User: How can a nanobody grip a surface that mixes acidic side chains, hydrophobic patches and exposed backbone? The target is a DUF4180 domain-containing protein from Spirochaetia.

Target: MRFEIIERQGMSIARVKSHHVLIRDVDTALDLMADAYYQAKTRRLILDADAFDPRFFDLSTRLAGDILQKFVTYSVKLAIVGSFSQVTSKSLRDFIRESNQGTDIFFCNSDDEAVQRLAM

Starting nanobody: QVQLQESGGGLVQAGGSLRLSCAASGSISSIGFMGWYRQAPGKEREFVAAINSRGGTVYADSVKGRFTISRDNAKNTVYLQMNSLKPEDTAVYYCAVLGFYFGGPGYWGQGTQVTVSS

Predicted starting complex, target first:
Amino acid sequence: MRFEIIERQGMSIARVKSHHVLIRDVDTALDLMADAYYQAKTRRLILDADAFDPRFFDLSTRLAGDILQKFVTYSVKLAIVGSFSQVTSKSLRDFIRESNQGTDIFFCNSDDEAVQRLAM
Amino acid sequence: QVQLQESGGGLVQAGGSLRLSCAASGSISSIGFMGWYRQAPGKEREFVAAINSRGGTVYADSVKGRFTISRDNAKNTVYLQMNSLKPEDTAVYYCAVLGFYFGGPGYWGQGTQVTVSS
């Protein structure tokens, strides 16, 4: 796992690079947040969608709710990058839309969108 | 419109090994993960393992260290190497496509029986 640091508008953003599944549960999410704070000195993260356990996107598992609440609780802003415009599940689309209207958790179609959202 | 074709099931003694295969065809450009679930008689279907196109893996706790999932992207095929098999591993094993496009499992294979005798 590696952090690529992006500086934008006086803010440091950590783009997480890994070929492993990094977030499988609350504990692994907390570990990643701590690693970003110690190694990259930031609470602004960008992750790929496929760095998450695929059950995260199955809302009936409650993983998304449980995990994302910890990001909010610890004031870590997160952008998740994937082809979310192609999502066919209505419940997931509604969840994404609601999250994107907030200030903490963003589902983005590109790295550029993710950086823009996190630098606001 | 993804079709999944499983193979490799069978009968094996406890401690033995089997290798399952699942080939995907059709409109697969949106597949994030391919993986395996299993269902024992009288139980709910449970997650076993999944792999993404970059080789990232996730395993259920009950199979960690005994099962290995792998992927051949050129063939759109995933493999489940099952070692140190136990009678508790007896189930129908289902290949699945897992991706955020569907909010969960999107496509299923028809299943292959794995039976582990004591």
């Amino acid at each position: 796992m590696r952090f690529e640091i992006i500086e934008r508008q006086g803010m440091s953003i950590a783009r997480v690079k890994s070929h492993h599944v990094l977030i499988r549960d609350v504990d692994t999410a907390l570990d990643l947040m701590a690693d970003a704070y110690y190694q990259a000195k930031t609470r602004r993260l960008i992750l790929d969608a496929d760095a998450f356990d695929p059950r995260f996107f199955d809302l009936s598992t409650r993983l998304a709710g449980d995990i994302l609440q910890k990001f909010v609780t610890y004031s870590v802003k997160l952008a998740i990058v994937g082809s979310f415009s192609q999502v066919t599940s209505k419940s997931l689309r509604d969840f994404i839309r609601e999250s994107n209207q907030g200030t903490d958790i963003f589902f983005c179609n590109s790295d550029d969108e993710a950086v823009q959202r996190l630098a606001m | 419109q993804v079709q999944l074709q499983e193979s490799g099931g069978g009968l094996v003694q406890a401690g033995g090994s089997l290798r399952l295969s699942c080939a995907a065809s059709g409109s697969i450009s949106s597949i994030g993960f391919m993986g395996w679930y299993r269902q024992a008689p009288g139980k709910e279907r449970e997650f076993v393992a999944a792999i993404n196109s970059r080789g990232g893996t996730v395993y259920a706790d009950s199979v960690k260290g005994r099962f290995t999932i792998s992927r051949d992207n050129a063939k759109n095929t995933v493999y489940l190497q099952m070692n140190s098999l136990k009678p508790e591993d007896t189930a129908v094993y289902y290949c699945a496509v897992l991706g955020f496009y569907f909010g969960g499992p999107g496509y299923w294979g028809q299943g292959t029986q794995v039976t582990v005798s004591s």

Model: It has to fit the hydrophobic patches while leaving buried polar groups with partners. All structures and binding outcomes here are computed, and none has been measured. Numbering is sequential along each chain, and every mutation is on the binder.

User: The first trial combines R54H, T57I and Y101L. In CDR2, R54 forms salt bridges with target D48 and D50, and T57 grazes target V21. In CDR3, Y101 lies against target S83 and Q86. Is the combination favourable?

Model: Yes, it is predicted to be, and it becomes the running best. L101 keeps the Q86 contact and tyrosine's backbone hydrogen bonds to target T88, while I57 still grazes V21. The salt bridges vanish and binder F33 and N52 loosen from D50, so the contacts don't explain the gain.

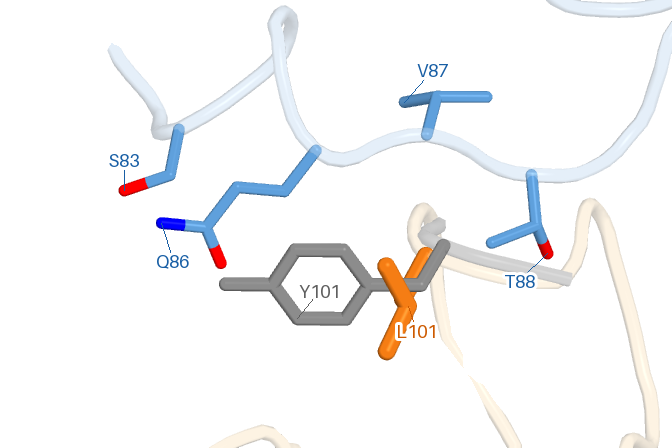
Y101L beside target S83, Q86 and T88, with the old side chain gray, the new one orange and target residues blue. These views use one predicted model apiece and draw its polar contacts as dashes; the text follows the consensus of the predictions, so the two can differ.

User: F33, in CDR1, rests on target V21 and P54. How would predicted binding shift with F33V?

Model: It would likely weaken sharply, and no reliable complex is predicted. Valine is probably too short to span those two nonpolar residues.

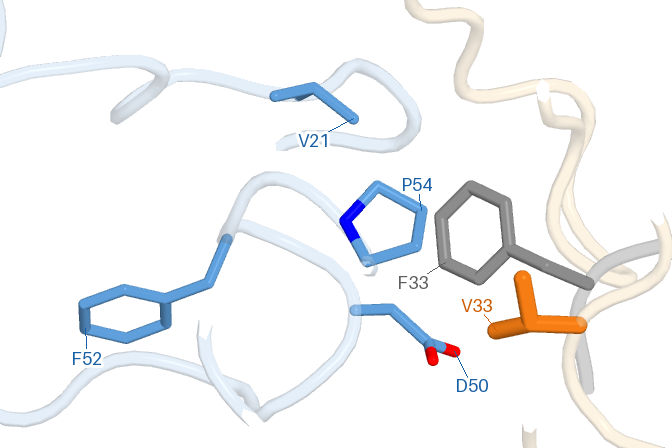
F33V near target V21 and P54.

User: Gain, loss or no change from F33Y with G104T? G104, in CDR3, brushes target F57 and D58.

Model: A large predicted loss, with no dependable pose. Either the added hydroxyl or the bulk replacing glycine could be responsible.

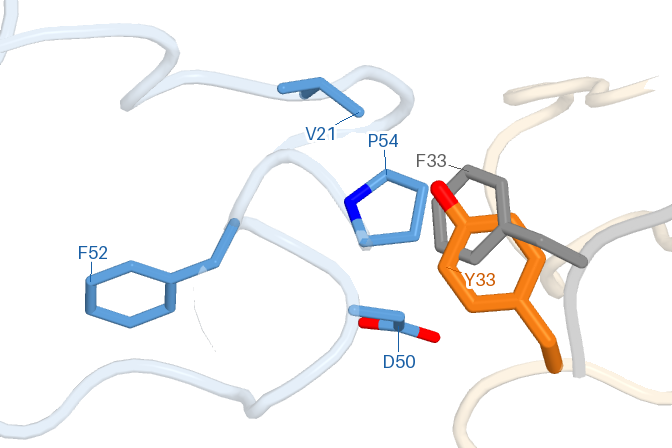
F33Y near target V21, D50 and P54.

User: My colleague thinks the variant with F33A, I57V and G104P is predicted to bind more poorly than the running best. Those positions meet target V21 and P54, V21, and F57 and D58, respectively. Is my colleague right?

Model: Yes, predicted binding is far poorer, and the binder finds no settled placement. Losing the ring is a plausible cause, though the other mutations may contribute.

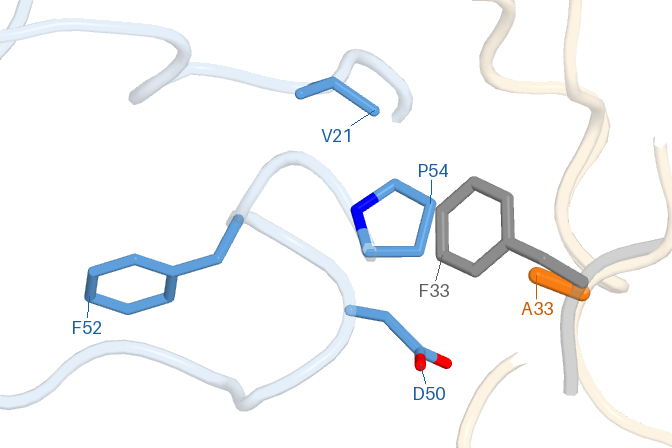
F33A laid onto the earlier pose, near target V21 and P54.

User: L98, in CDR3, sits against target P54. Say whether L98I raises predicted binding.

Model: It does in the model, and it is carried forward. Isoleucine touches the same proline, so any advantage probably lies in subtler fit or loop shape.

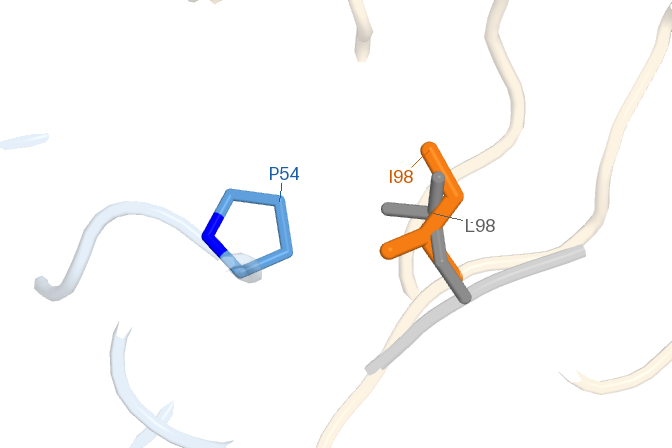
L98I beside target P54.

User: Is L101V with G103D favourable? L101 meets target Q86 and T88, while G103, in CDR3, skims target F57, D58, S89 and L92.

Model: No, it is predicted to be strongly unfavourable, leaving the pose uncertain. Aspartate might repel D58, or valine might disturb the backbone pairing with T88.

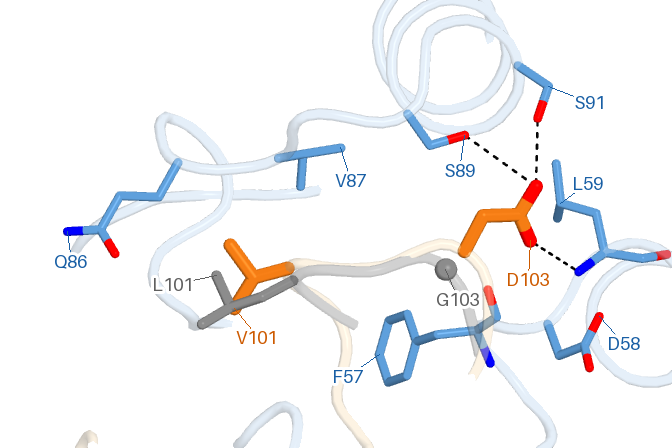
G103D and L101V near target F57, D58 and Q86.

User: How would modelled binding shift with F33E, G99P and F100W? F33 covers target V21 and P54. In CDR3, G99 grazes target P54 and F57, and F100 nestles among target A49, F57, G82, S83 and F84.

Model: It would probably weaken greatly, and no credible complex emerges. Charge on a nonpolar patch and proline in the loop are both suspects, and tryptophan can't be judged separately.

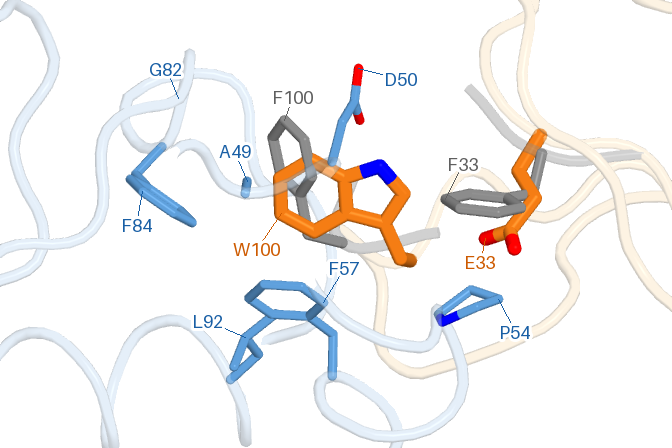
F100W and F33E laid onto the earlier pose, near target A49, P54, F57 and F84.

User: Gain, loss or no change from G99A alone, at that light contact with target P54 and F57?

Model: A large computed loss, without a trustworthy pose. There may be no room for a methyl group, or the loop may need backbone angles that favor glycine.

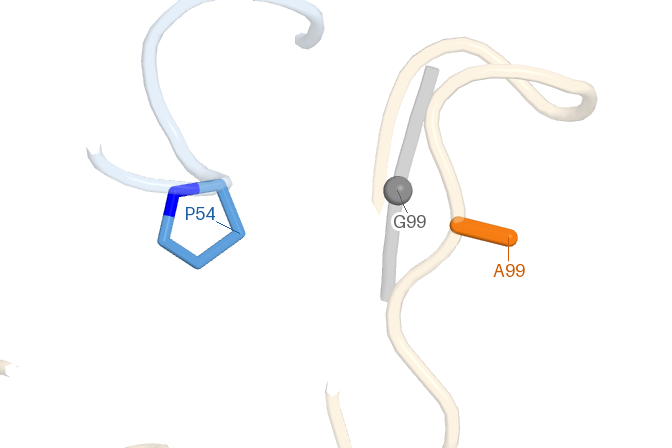
G99A beside target P54.

User: Consider F33H, I98L and L101K, at positions that touch target V21 and P54, P54, and Q86 and T88, respectively. Is my colleague right that predicted binding is poorer?

Model: Yes, the predicted drop is steep and the docking unresolved. L98 is compatible with a pose in earlier designs, so suspicion falls mainly on the two polar replacements.

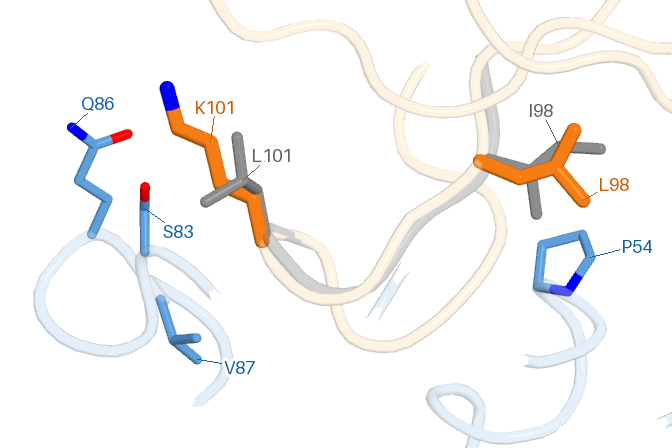
L101K and I98L near target P54 and Q86.

User: In CDR2, N52 just reaches target D50, and S53 has no steady partner. Say whether N52H with S53R raises computed binding.

Model: It does, by prediction, and both join the running best. H52 presses against D50 and hydrogen-bonds to it. R53 makes no steady contact, but its charge could complement nearby acidic residues, so the credit is uncertain.

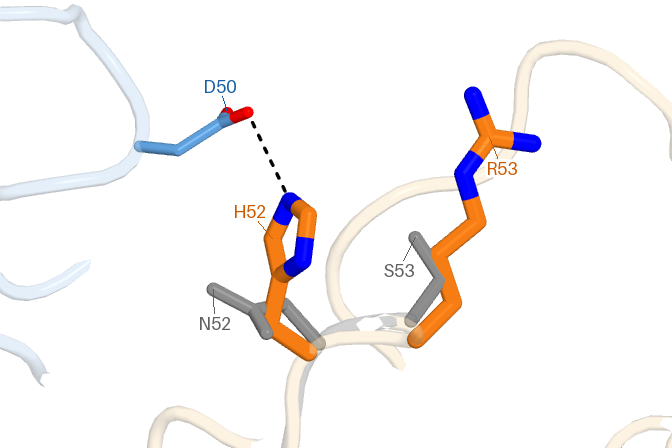
N52H and S53R with target D50.

User: Is V58F with I98V favourable? V58, in CDR2, contacts target V21 and D53, and I98 contacts target P54.

Model: No, the model finds it very unfavourable and cannot place the binder reliably. Phenylalanine may overfill valine's space, though neither mutation is isolated.

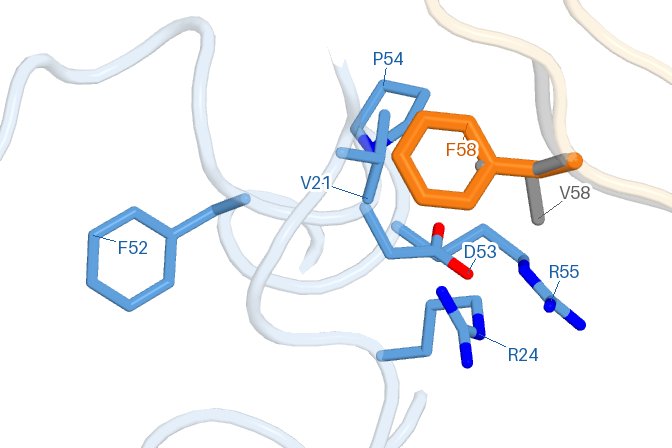
V58F laid onto the earlier pose, near target V21 and D53.

User: How would predicted binding shift with I98V and F100W, one at target P54 and the other in the patch around target A49, F57 and F84?

Model: It would probably strengthen, and both are kept. V98 stays on P54. W100 retains A49, F57 and F84 and trades target G82 and S83 for D50 and V87, suggesting that the larger ring fills the patch better.

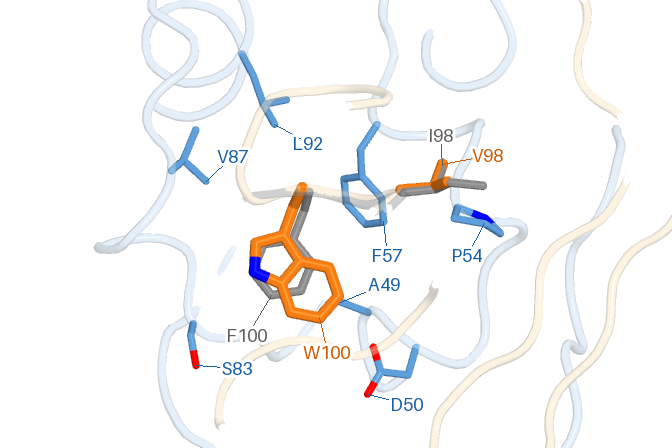
F100W and I98V among target A49, D50, P54, F57 and V87.

User: Gain, loss or no change from V58T with V98I? V58 rests on target V21 and D53, and V98 on target P54.

Model: A large predicted loss. I98 keeps P54, while T58 hydrogen-bonds to D53 and touches P54 but leaves V21. The new bond may not repay the lost nonpolar contact and the cost of burying a hydroxyl.

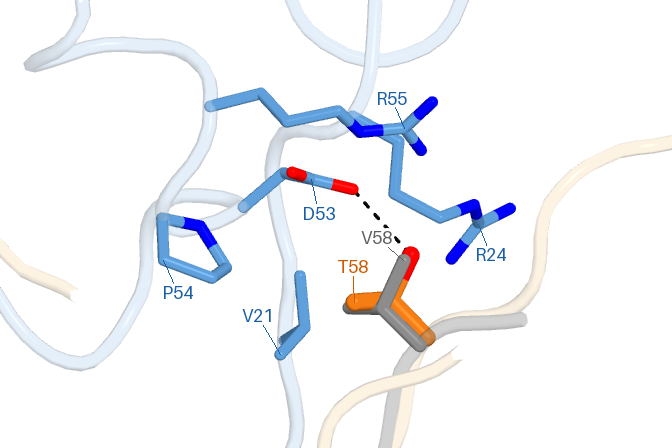
V58T near target V21, D53 and P54.

User: My colleague thinks the variant with V98I alone, at target P54, is also predicted to bind more poorly. Is that so?

Model: No, predicted binding is comparable, and V98 stays. Either side chain reaches P54. That points to V58T for the preceding loss, and to F100W for the gain before it.

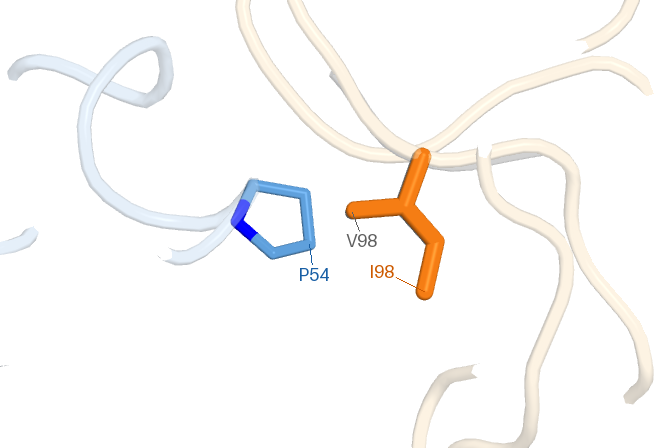
V98I beside target P54.

User: Say whether F33L, G55K and G103A raise modelled binding. F33 now touches target V21, D50 and P54, G55 in CDR2 grazes target H19, and G103 skims the target around F57 and L92.

Model: They don't; they lower predicted binding greatly, with no convincing pose. Leucine lacks the flat ring, and replacing either glycine could crowd the interface.

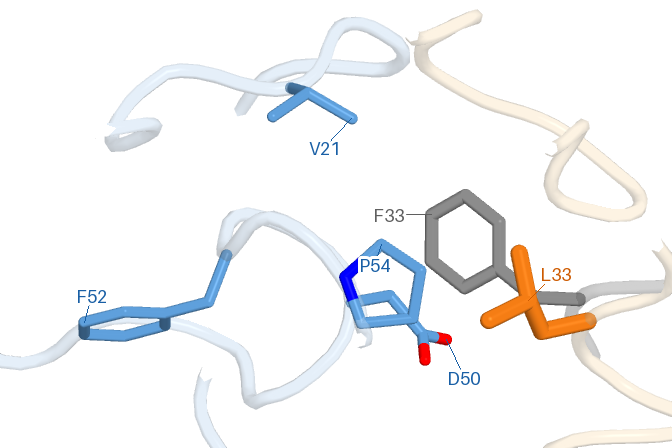
F33L laid onto the earlier pose, near target V21, D50 and P54.

User: L101 leans on target Q86 and bonds to target T88 through its backbone. Is L101G favourable?

Model: No, it is computed to be strongly unfavourable. One backbone bond to T88 survives, but the other and the Q86 contact go. Binder W100 now meets target G82 and S83 and swaps packing on D50 for a hydrogen bond. Leucine probably both supplies contact and steadies the loop.

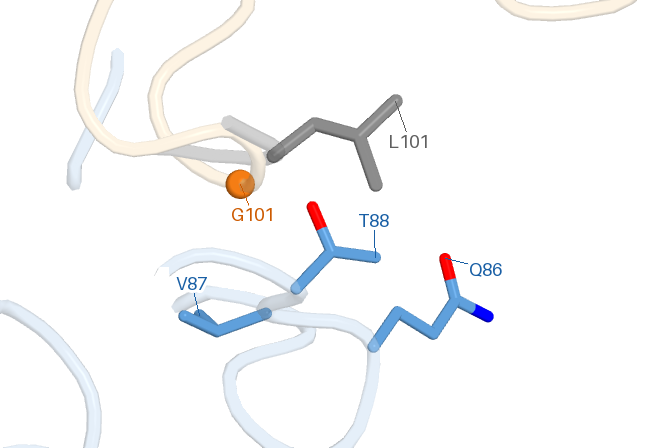
L101G near target Q86 and T88.

User: Which design is best overall?

Model: The one carrying N52H, S53R, R54H, T57I, L98V, F100W and Y101L. Its modelled interface is confident, and its predicted binding is far better than the start's.

Final nanobody: QVQLQESGGGLVQAGGSLRLSCAASGSISSIGFMGWYRQAPGKEREFVAAIHRHGGIVYADSVKGRFTISRDNAKNTVYLQMNSLKPEDTAVYYCAVVGWLFGGPGYWGQGTQVTVSS

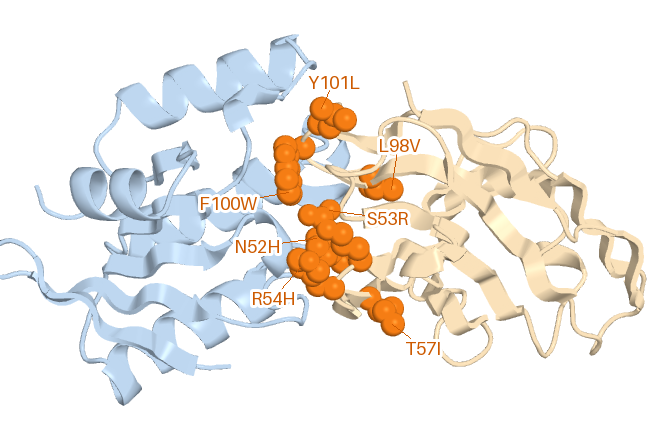
The final complex, target pale blue and binder pale orange, with side chains that differ from the start as orange spheres.

User: What does this target want from a binder?

Model: The predictions favor nonpolar packing around target V21 and P54, using phenylalanine at binder position 33, valine at 58, and valine or isoleucine at 98. They favor tryptophan at 100 against target A49, F57 and F84, leucine at 101 with its backbone paired to target T88, and histidine at 52 bonded to target D50. Binder framework F47 on target R55 and the backbone bond from binder G56 to target H19 complete the interface.

They argue against replacing binder F33 or G99, stripping the side chain from 101, or making 58 polar. Bulk at 58 and replacements for glycines 55, 103 and 104 also look risky, though those appear only alongside other mutations.